# Nanobody swaps against bis(5'-nucleosyl)-tetraphosphatase [asymmetrical]

Target sequence: MEKSCGLVVFNKNNILLLKYSNNKEQGEGGHWDFPKGHVEPNETEIETALRELEEETGINQVELVDNFRHSINYTFFRKSKPIPKEVVFFLASTVEKEVRLSHEHIDYAWLSFEEAIAKLTYENARNILKKTIPYIKNH

Starting nanobody, numbered sequentially rather than by an antibody scheme: QVQLQESGGGLVQPGGSLRLSCAASGFTSSIRFMRWYRQAPGEEREFVAFIYIGGNIINYADSVKGRFTISRDNGKNTLYLQMNSLKPEDTAVYFCVARRAGGGYSWGQGTQVTVSS

Modelled complex:
């Protein structure tokens, strides 16, 4: 089982998405997703999510939304072996608009909810974003 | 690099209190997370609490919620763990851990806490 953690991050009504490269070369053809990354030894889920956000974007001033924890579970293949994967997402607001991308990301965007739904590459990520509606509108 | 030194451990009766300190020195501006871990004899290390320097984000292990409080001195690089209502199962060596920006962990040498009548 591989495990990653990430954050759905919002500033006012805008959602942060990052563009990841699909291949080893830079350029177009990547996919759009939330900031996330692998759990390191001895990390809690929240610690992983916060660390990955800062490493990937430079954002380090956030407020976590209570009672938001949702996971995505799927299987991918590595060298023809099935590997189960879990990705756990938390939700946080930030006042920081400036993003400083790591080398593995080729773009970012602050998008309205509708724009983010359309931009996200994978349906399971869209499902996570839909779960944020009650929290963002009441925040 | 960052160096960490724990202090404040000791022997205490059940129900008692102790306050642990962790003084950080060296390139302390790079610290992003600070944690307390503990390890009882013959057991795996157990997470106790962390504080994320960016923002007011604090997290506790379930076994210590309501009894322990993690805090940090403003403008100083000292981490505290206030331990109240101590129980025999809290007996362990307590370690301070710091995670730096750009990766890397620094560990203290630990301070012994013993809770017994």

Every structure and effect described here comes from computational prediction, not measurement.

## Candidate 1: F50I

Q: What does F50I do in the nanobody's CDR2?

A: It ranks worse than the starting design, so F50 stays. The ring lies against target T44, I46 and E47. With isoleucine, no reliable binding pose emerges, so its contacts cannot be read.

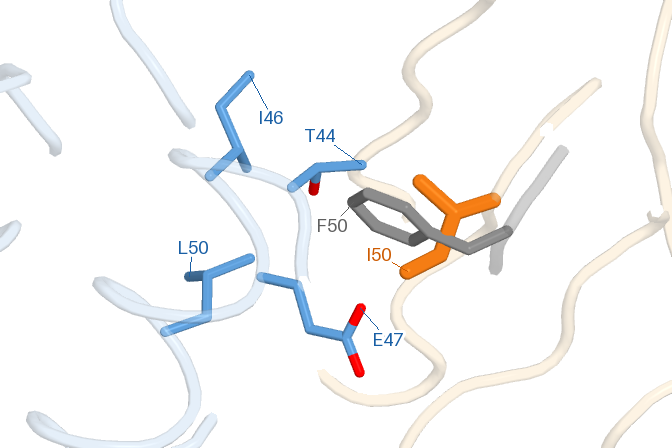
F50I near target T44, I46, E47 and L50, with the old side chain gray, the new one orange and target residues blue. Each close-up shows one of several predicted models, with close polar atoms joined by dashes; the text goes by what most predictions agree on, which may be fewer bonds.

## Candidate 2: Y105E

Q: How does Y105E fare in CDR3?

A: The ranking hardly moves, and the swap is left behind. Tyrosine hydrogen-bonds to target E40, whereas glutamate only grazes target N42. Elsewhere, nanobody G55 gains a backbone hydrogen bond with target N60, which may offset the loss.

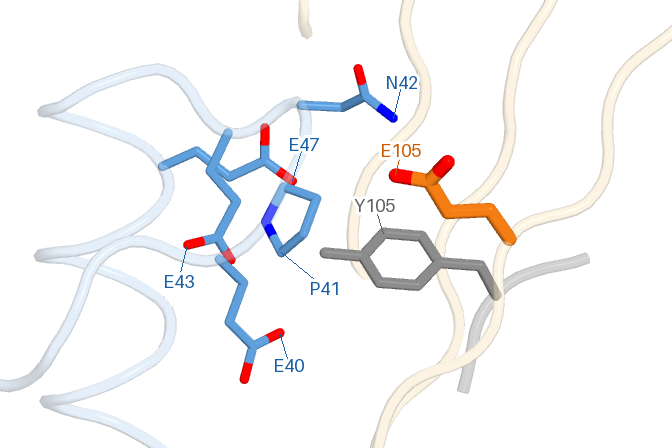
Y105E beside target E40, P41, N42, E43 and E47.

## Candidate 3: R35K

Q: What follows from R35K, which keeps a positive charge in CDR1?

A: It ranks far better and becomes the working design. Both side chains hydrogen-bond to the backbone of target N42, and both rest against target E47 and form a salt bridge with it.

The differences lie nearby. Nanobody F50 trades target T44 for L50, nanobody G55 bonds to the target N60 backbone, and nanobody Y105 settles against target N42. The slimmer lysine tip may let its neighbors fit more closely.

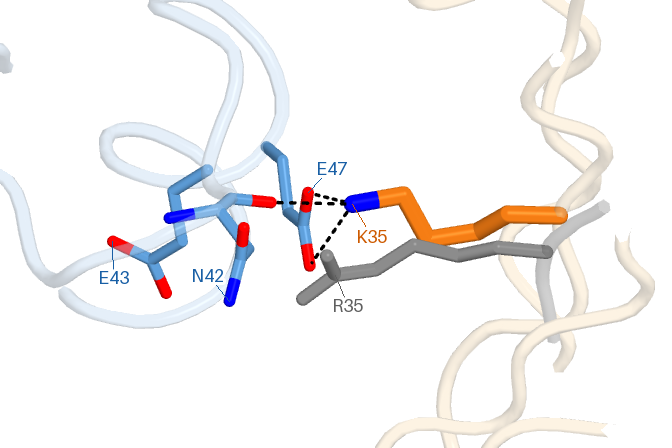
R35K with target N42, E43 and E47.

## Candidate 4: I57Y

Q: What happens when I57Y adds an aromatic ring to CDR2?

A: The swap is predicted to be very damaging and is dropped. Isoleucine sits on a hydrophobic patch of target L50, V62 and L64, while tyrosine touches I46 and L64. The nanobody shifts: its F50 leaves target I46 and L50, and its Y52 loses a hydrogen bond to target E54. That displacement may account for the cost.

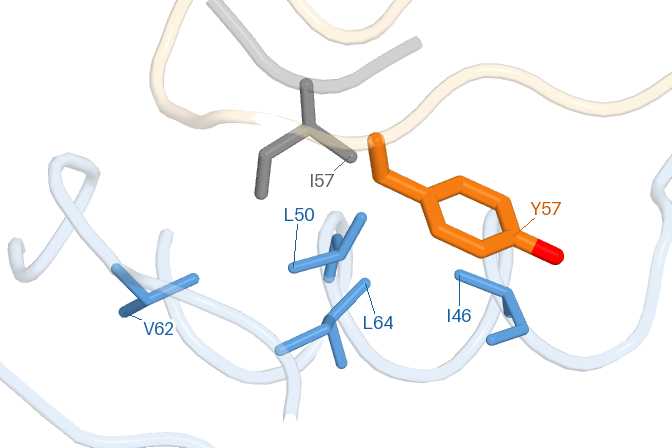
I57Y among target I46, L50, V62 and L64.

## Candidate 5: K35Q

Q: How does the neutral amide of K35Q compare?

A: This candidate ranks worse, so lysine stays. Glutamine hydrogen-bonds to target E47 but gives up the salt bridge and the bond to the target N42 backbone. Nanobody Y105 also stops resting on N42. A new salt bridge from nanobody R99 to E47 apparently cannot compensate.

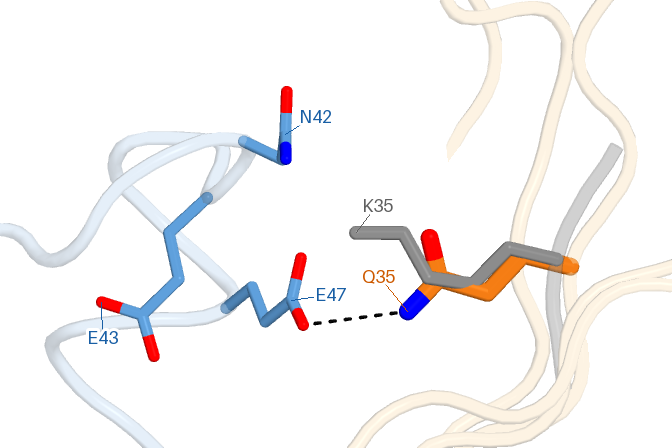
K35Q facing target N42, E43 and E47.

## Candidate 6: Y52R

Q: What does Y52R do in CDR2, near the target's acidic E54?

A: It is predicted to be damaging, and tyrosine is retained. Y52 lies against target L50 and N60 and hydrogen-bonds to E54. Arginine keeps L50 and forms a salt bridge with E54, but loses N60. Nanobody G55 also loses its bond to N60, and nanobody I57 leaves target L64. The ring's support of this loop seems worth more than an added charge pair.

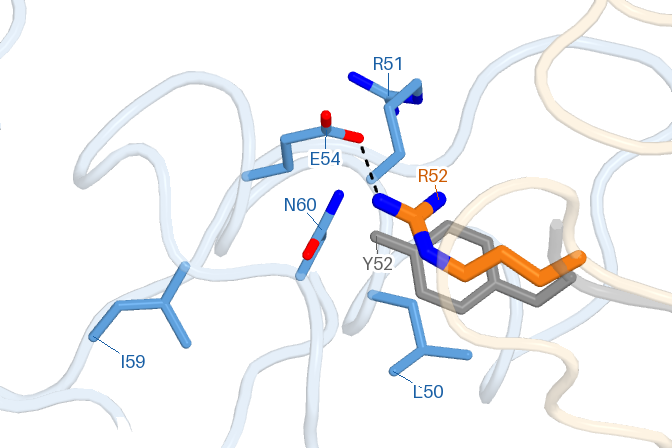
Y52R with target L50, R51, E54, I59 and N60.

## Candidate 7: G55S

Q: What comes of giving CDR2 a hydroxyl with G55S?

A: The swap is predicted to be advantageous and joins the working design. Glycine makes a backbone-to-backbone hydrogen bond with target N60. Serine instead bonds to the backbone of both target N60 and V62. A small hydroxyl suits exposed loop backbone, and probably anchors CDR2 at an additional point.

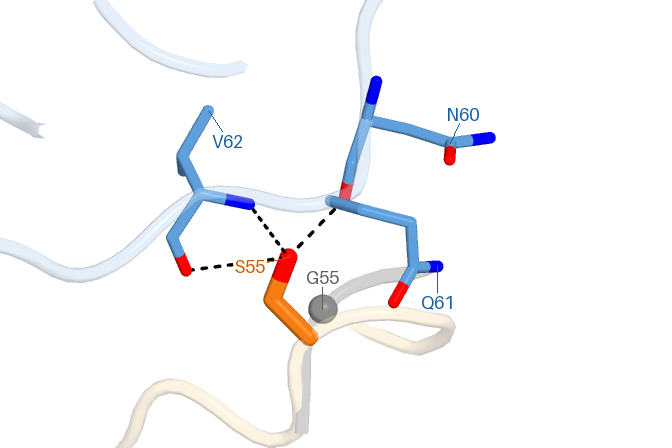
G55S alongside target N60, Q61 and V62.

## Candidate 8: I57L

Q: Does moving the side-chain branch with I57L matter?

A: It is predicted to be tolerated, with no clear gain, so isoleucine remains. Leucine keeps target L50 and L64 but loses V62, while nanobody S55 gains contact with target Q61. Either hydrophobic shape appears to serve this patch.

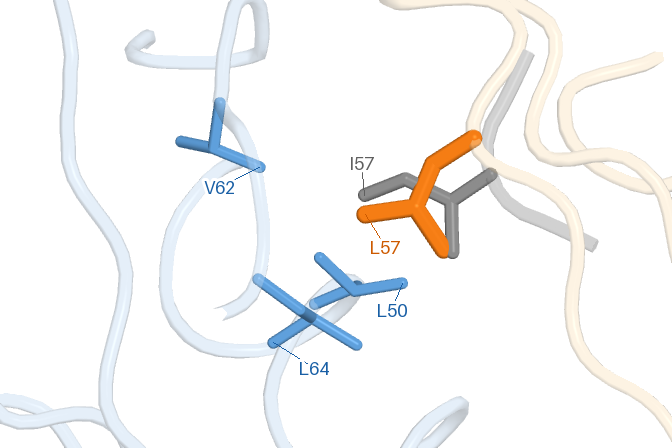
I57L by target L50, V62 and L64.

## Candidate 9: K35I

Q: How does a hydrophobic side chain fare in K35I?

A: The candidate ranks worse and is set aside. Isoleucine only brushes target E47 and can supply neither lysine's salt bridge nor its hydrogen bond to target N42, which likely explains the decline. Nanobody R45 picks up a hydrogen bond to N42, while nanobody Y105 no longer rests against it.

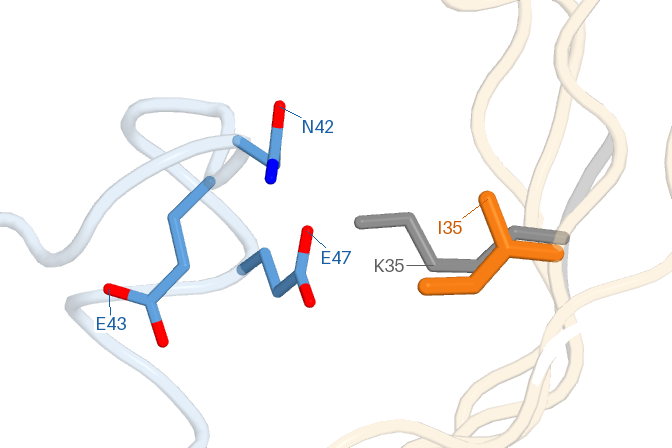
K35I near target N42, E43 and E47.

## Candidate 10: N59D

Q: What is the effect of a negative charge in CDR2, from N59D?

A: The ranking is essentially unchanged, and the swap is not carried forward. Asparagine skims target T44 and I46, and aspartate skims only I46. The position seems too peripheral for this change to matter.

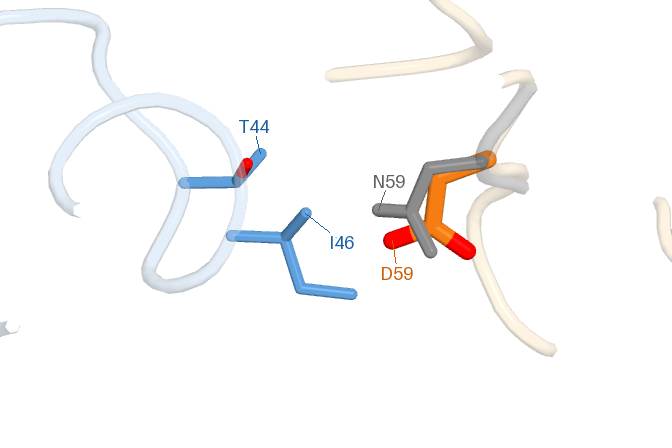
N59D next to target T44 and I46.

## Candidate 11: Y105D

Q: What does the short acidic side chain of Y105D do in CDR3?

A: It ranks better and enters the working design. By this stage, tyrosine rests on target N42 and hydrogen-bonds to its backbone and to target E47. Aspartate makes only glancing contact with target P41 and N42.

The benefit therefore looks indirect. Nanobody R99 gains a hydrogen bond to the P41 backbone and contact with target E43, and nanobody S55 adds a backbone-to-backbone bond with target N60. Aspartate may leave R99 better placed. Glutamate brought no gain here, though it was tried on a different background.

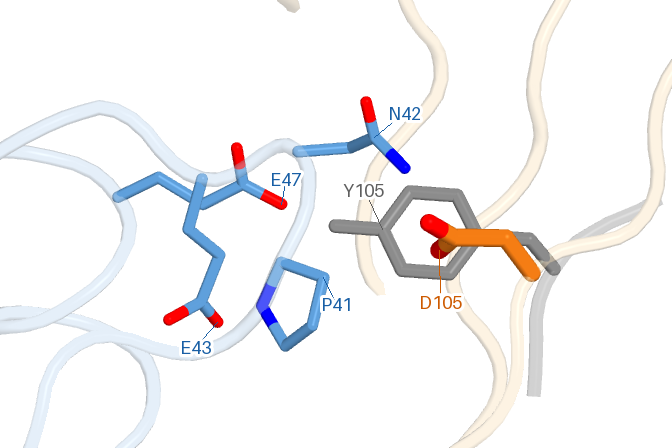
Y105D beside target P41, N42, E43 and E47.

## Candidate 12: F50I

Q: How does F50I fare alongside K35, S55 and D105?

A: It ranks far worse, so phenylalanine stays. The ring spans target I46, E47 and L50, while isoleucine reaches only E47. Nanobody Y37 also stops resting on target N42, and nanobody S55 loses its backbone-to-backbone bond with target N60. A broad ring seems necessary to cover this face of the helix.

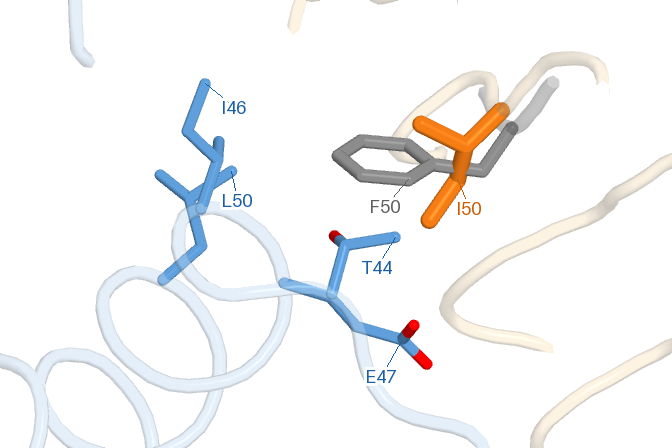
F50I with target T44, I46, E47 and L50.

## Candidate 13: I57L

Q: What does I57L do with D105 present?

A: Again it is predicted to be tolerated, and the working design is unchanged. Leucine holds target L50 and L64 but not V62. Nanobody S55 gains contact with target Q61 and loses a hydrogen bond to the N60 backbone, apparently an even trade.

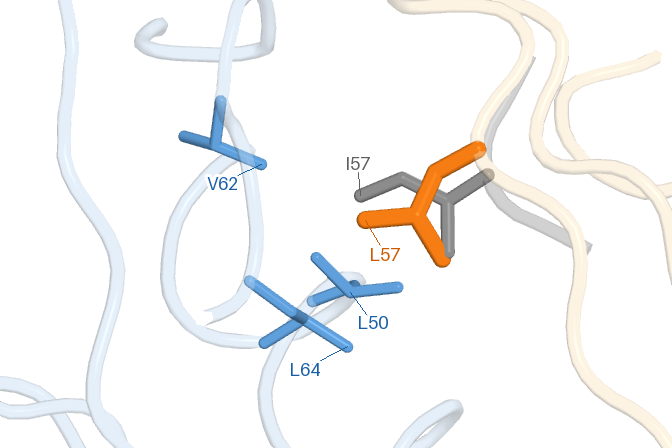
I57L against target L50, V62 and L64.

## Candidate 14: F33Y

Q: What happens when F33Y adds a hydroxyl to a CDR1 ring?

A: The prediction is for severe damage, and the swap is discarded. Phenylalanine nestles against target E47, L50 and R51. Tyrosine gains a hydrogen bond to the R51 backbone but loses L50, and nanobody R99 loses its bond to target P41. Making room for the hydroxyl may pull the ring from its hydrophobic seat.

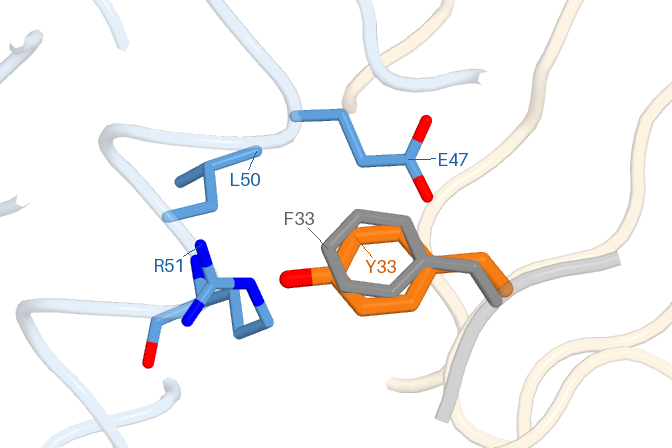
F33Y among target E47, L50 and R51.

## Candidate 15: Y52G

Q: What does removing a CDR2 side chain with Y52G do?

A: This candidate ranks far worse, and Y52 is kept. Glycine makes no lasting contact, forfeiting the ring's hold on target L50 and N60 and its hydrogen bond to E54. Nanobody R32 loses its salt bridge with E54, and nanobody S55 rests against N60 but no longer bonds to it. Tyrosine appears to organize its neighbors too.

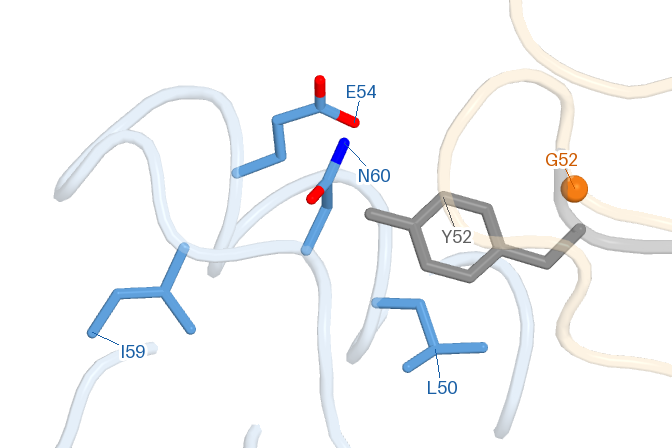
Y52G near target L50, E54, I59 and N60.

## Candidate 16: K35T

Q: How does a short polar side chain fare in K35T?

A: It is predicted to be damaging and is not adopted. Threonine hydrogen-bonds to target E47 but lacks lysine's charge and its reach to target N42. Nanobody Y37 also stops resting on N42, and nanobody R99 loses its salt bridge with target E40. The hold on this loop probably loosens as a result.

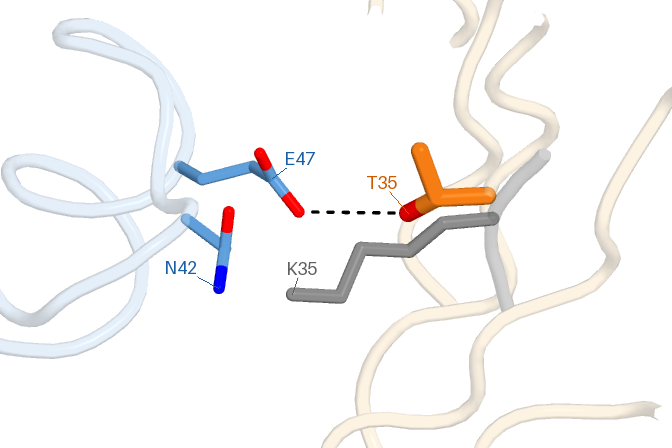
K35T facing target N42 and E47.

## Candidate 17: K35R

Q: What does restoring arginine with K35R do now?

A: It ranks worse, so lysine remains. Both residues make the same kinds of contact with target N42 and E47, so the contacts do not explain the gap. The result does agree with the earlier preference for lysine.

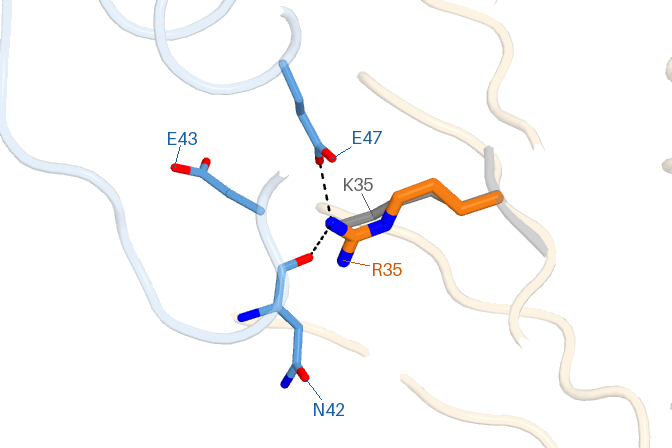
K35R with target N42, E43 and E47.

## Candidate 18: I57Y

Q: How does I57Y fare with S55 and D105 in place?

A: It ranks about level with the working design and is not kept. Tyrosine trades target V62 for I46 while retaining L50 and L64, and nanobody S55 loses a hydrogen bond to the target N60 backbone. The earlier displacement does not recur, which suggests that the ring's cost depends on the surrounding design.

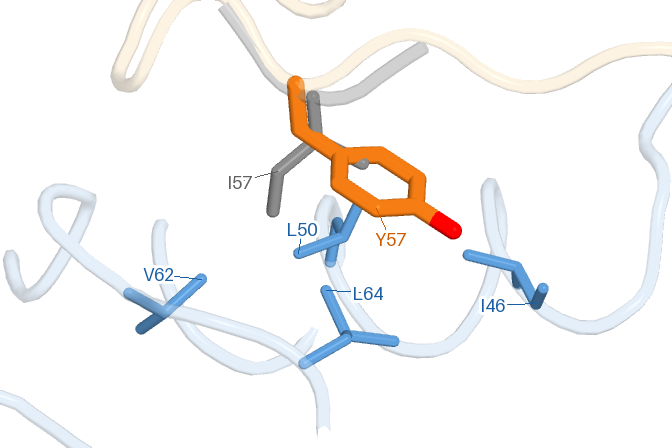
I57Y among target I46, L50, V62 and L64.

## The final design

The best design overall is candidate 11, carrying R35K, G55S and Y105D. It ranks far better than the start, and its interface is predicted with confidence.

Final sequence: QVQLQESGGGLVQPGGSLRLSCAASGFTSSIRFMKWYRQAPGEEREFVAFIYIGSNIINYADSVKGRFTISRDNGKNTLYLQMNSLKPEDTAVYFCVARRAGGGDSWGQGTQVTVSS

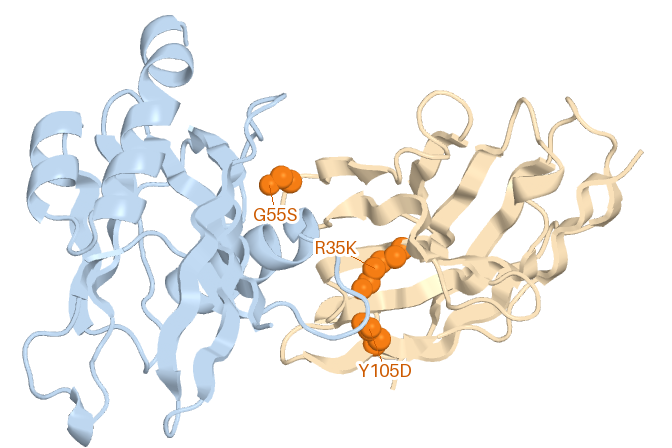
The whole final complex, with the target pale blue, the nanobody pale orange and the side chains that differ from the start as orange spheres.

## What this target wants from a binder

On the target helix spanning I46 to E54, the predictions favor aromatic rings. Nanobody F33 and F50 cover E47 and L50, and nanobody Y52 links L50, E54 and N60. Beside them, position 57 suits isoleucine or leucine against target L50 and L64.

At the flanking loops, they favor polar side chains of the right size. Nanobody K35 joins target E47 to the N42 backbone, and nanobody S55 bonds to the backbone of target N60 and V62. Aspartate is preferred at nanobody position 105, despite little direct contact. Nanobody R32 pairs with target E54, and nanobody R99 with target E40 and E43, though neither arginine was varied.

The predictions argue against replacing the rings at nanobody positions 50 and 52, adding a hydroxyl at 33, or using arginine or an uncharged residue at 35. Tyrosine at 57 is level at best and much worse in one setting.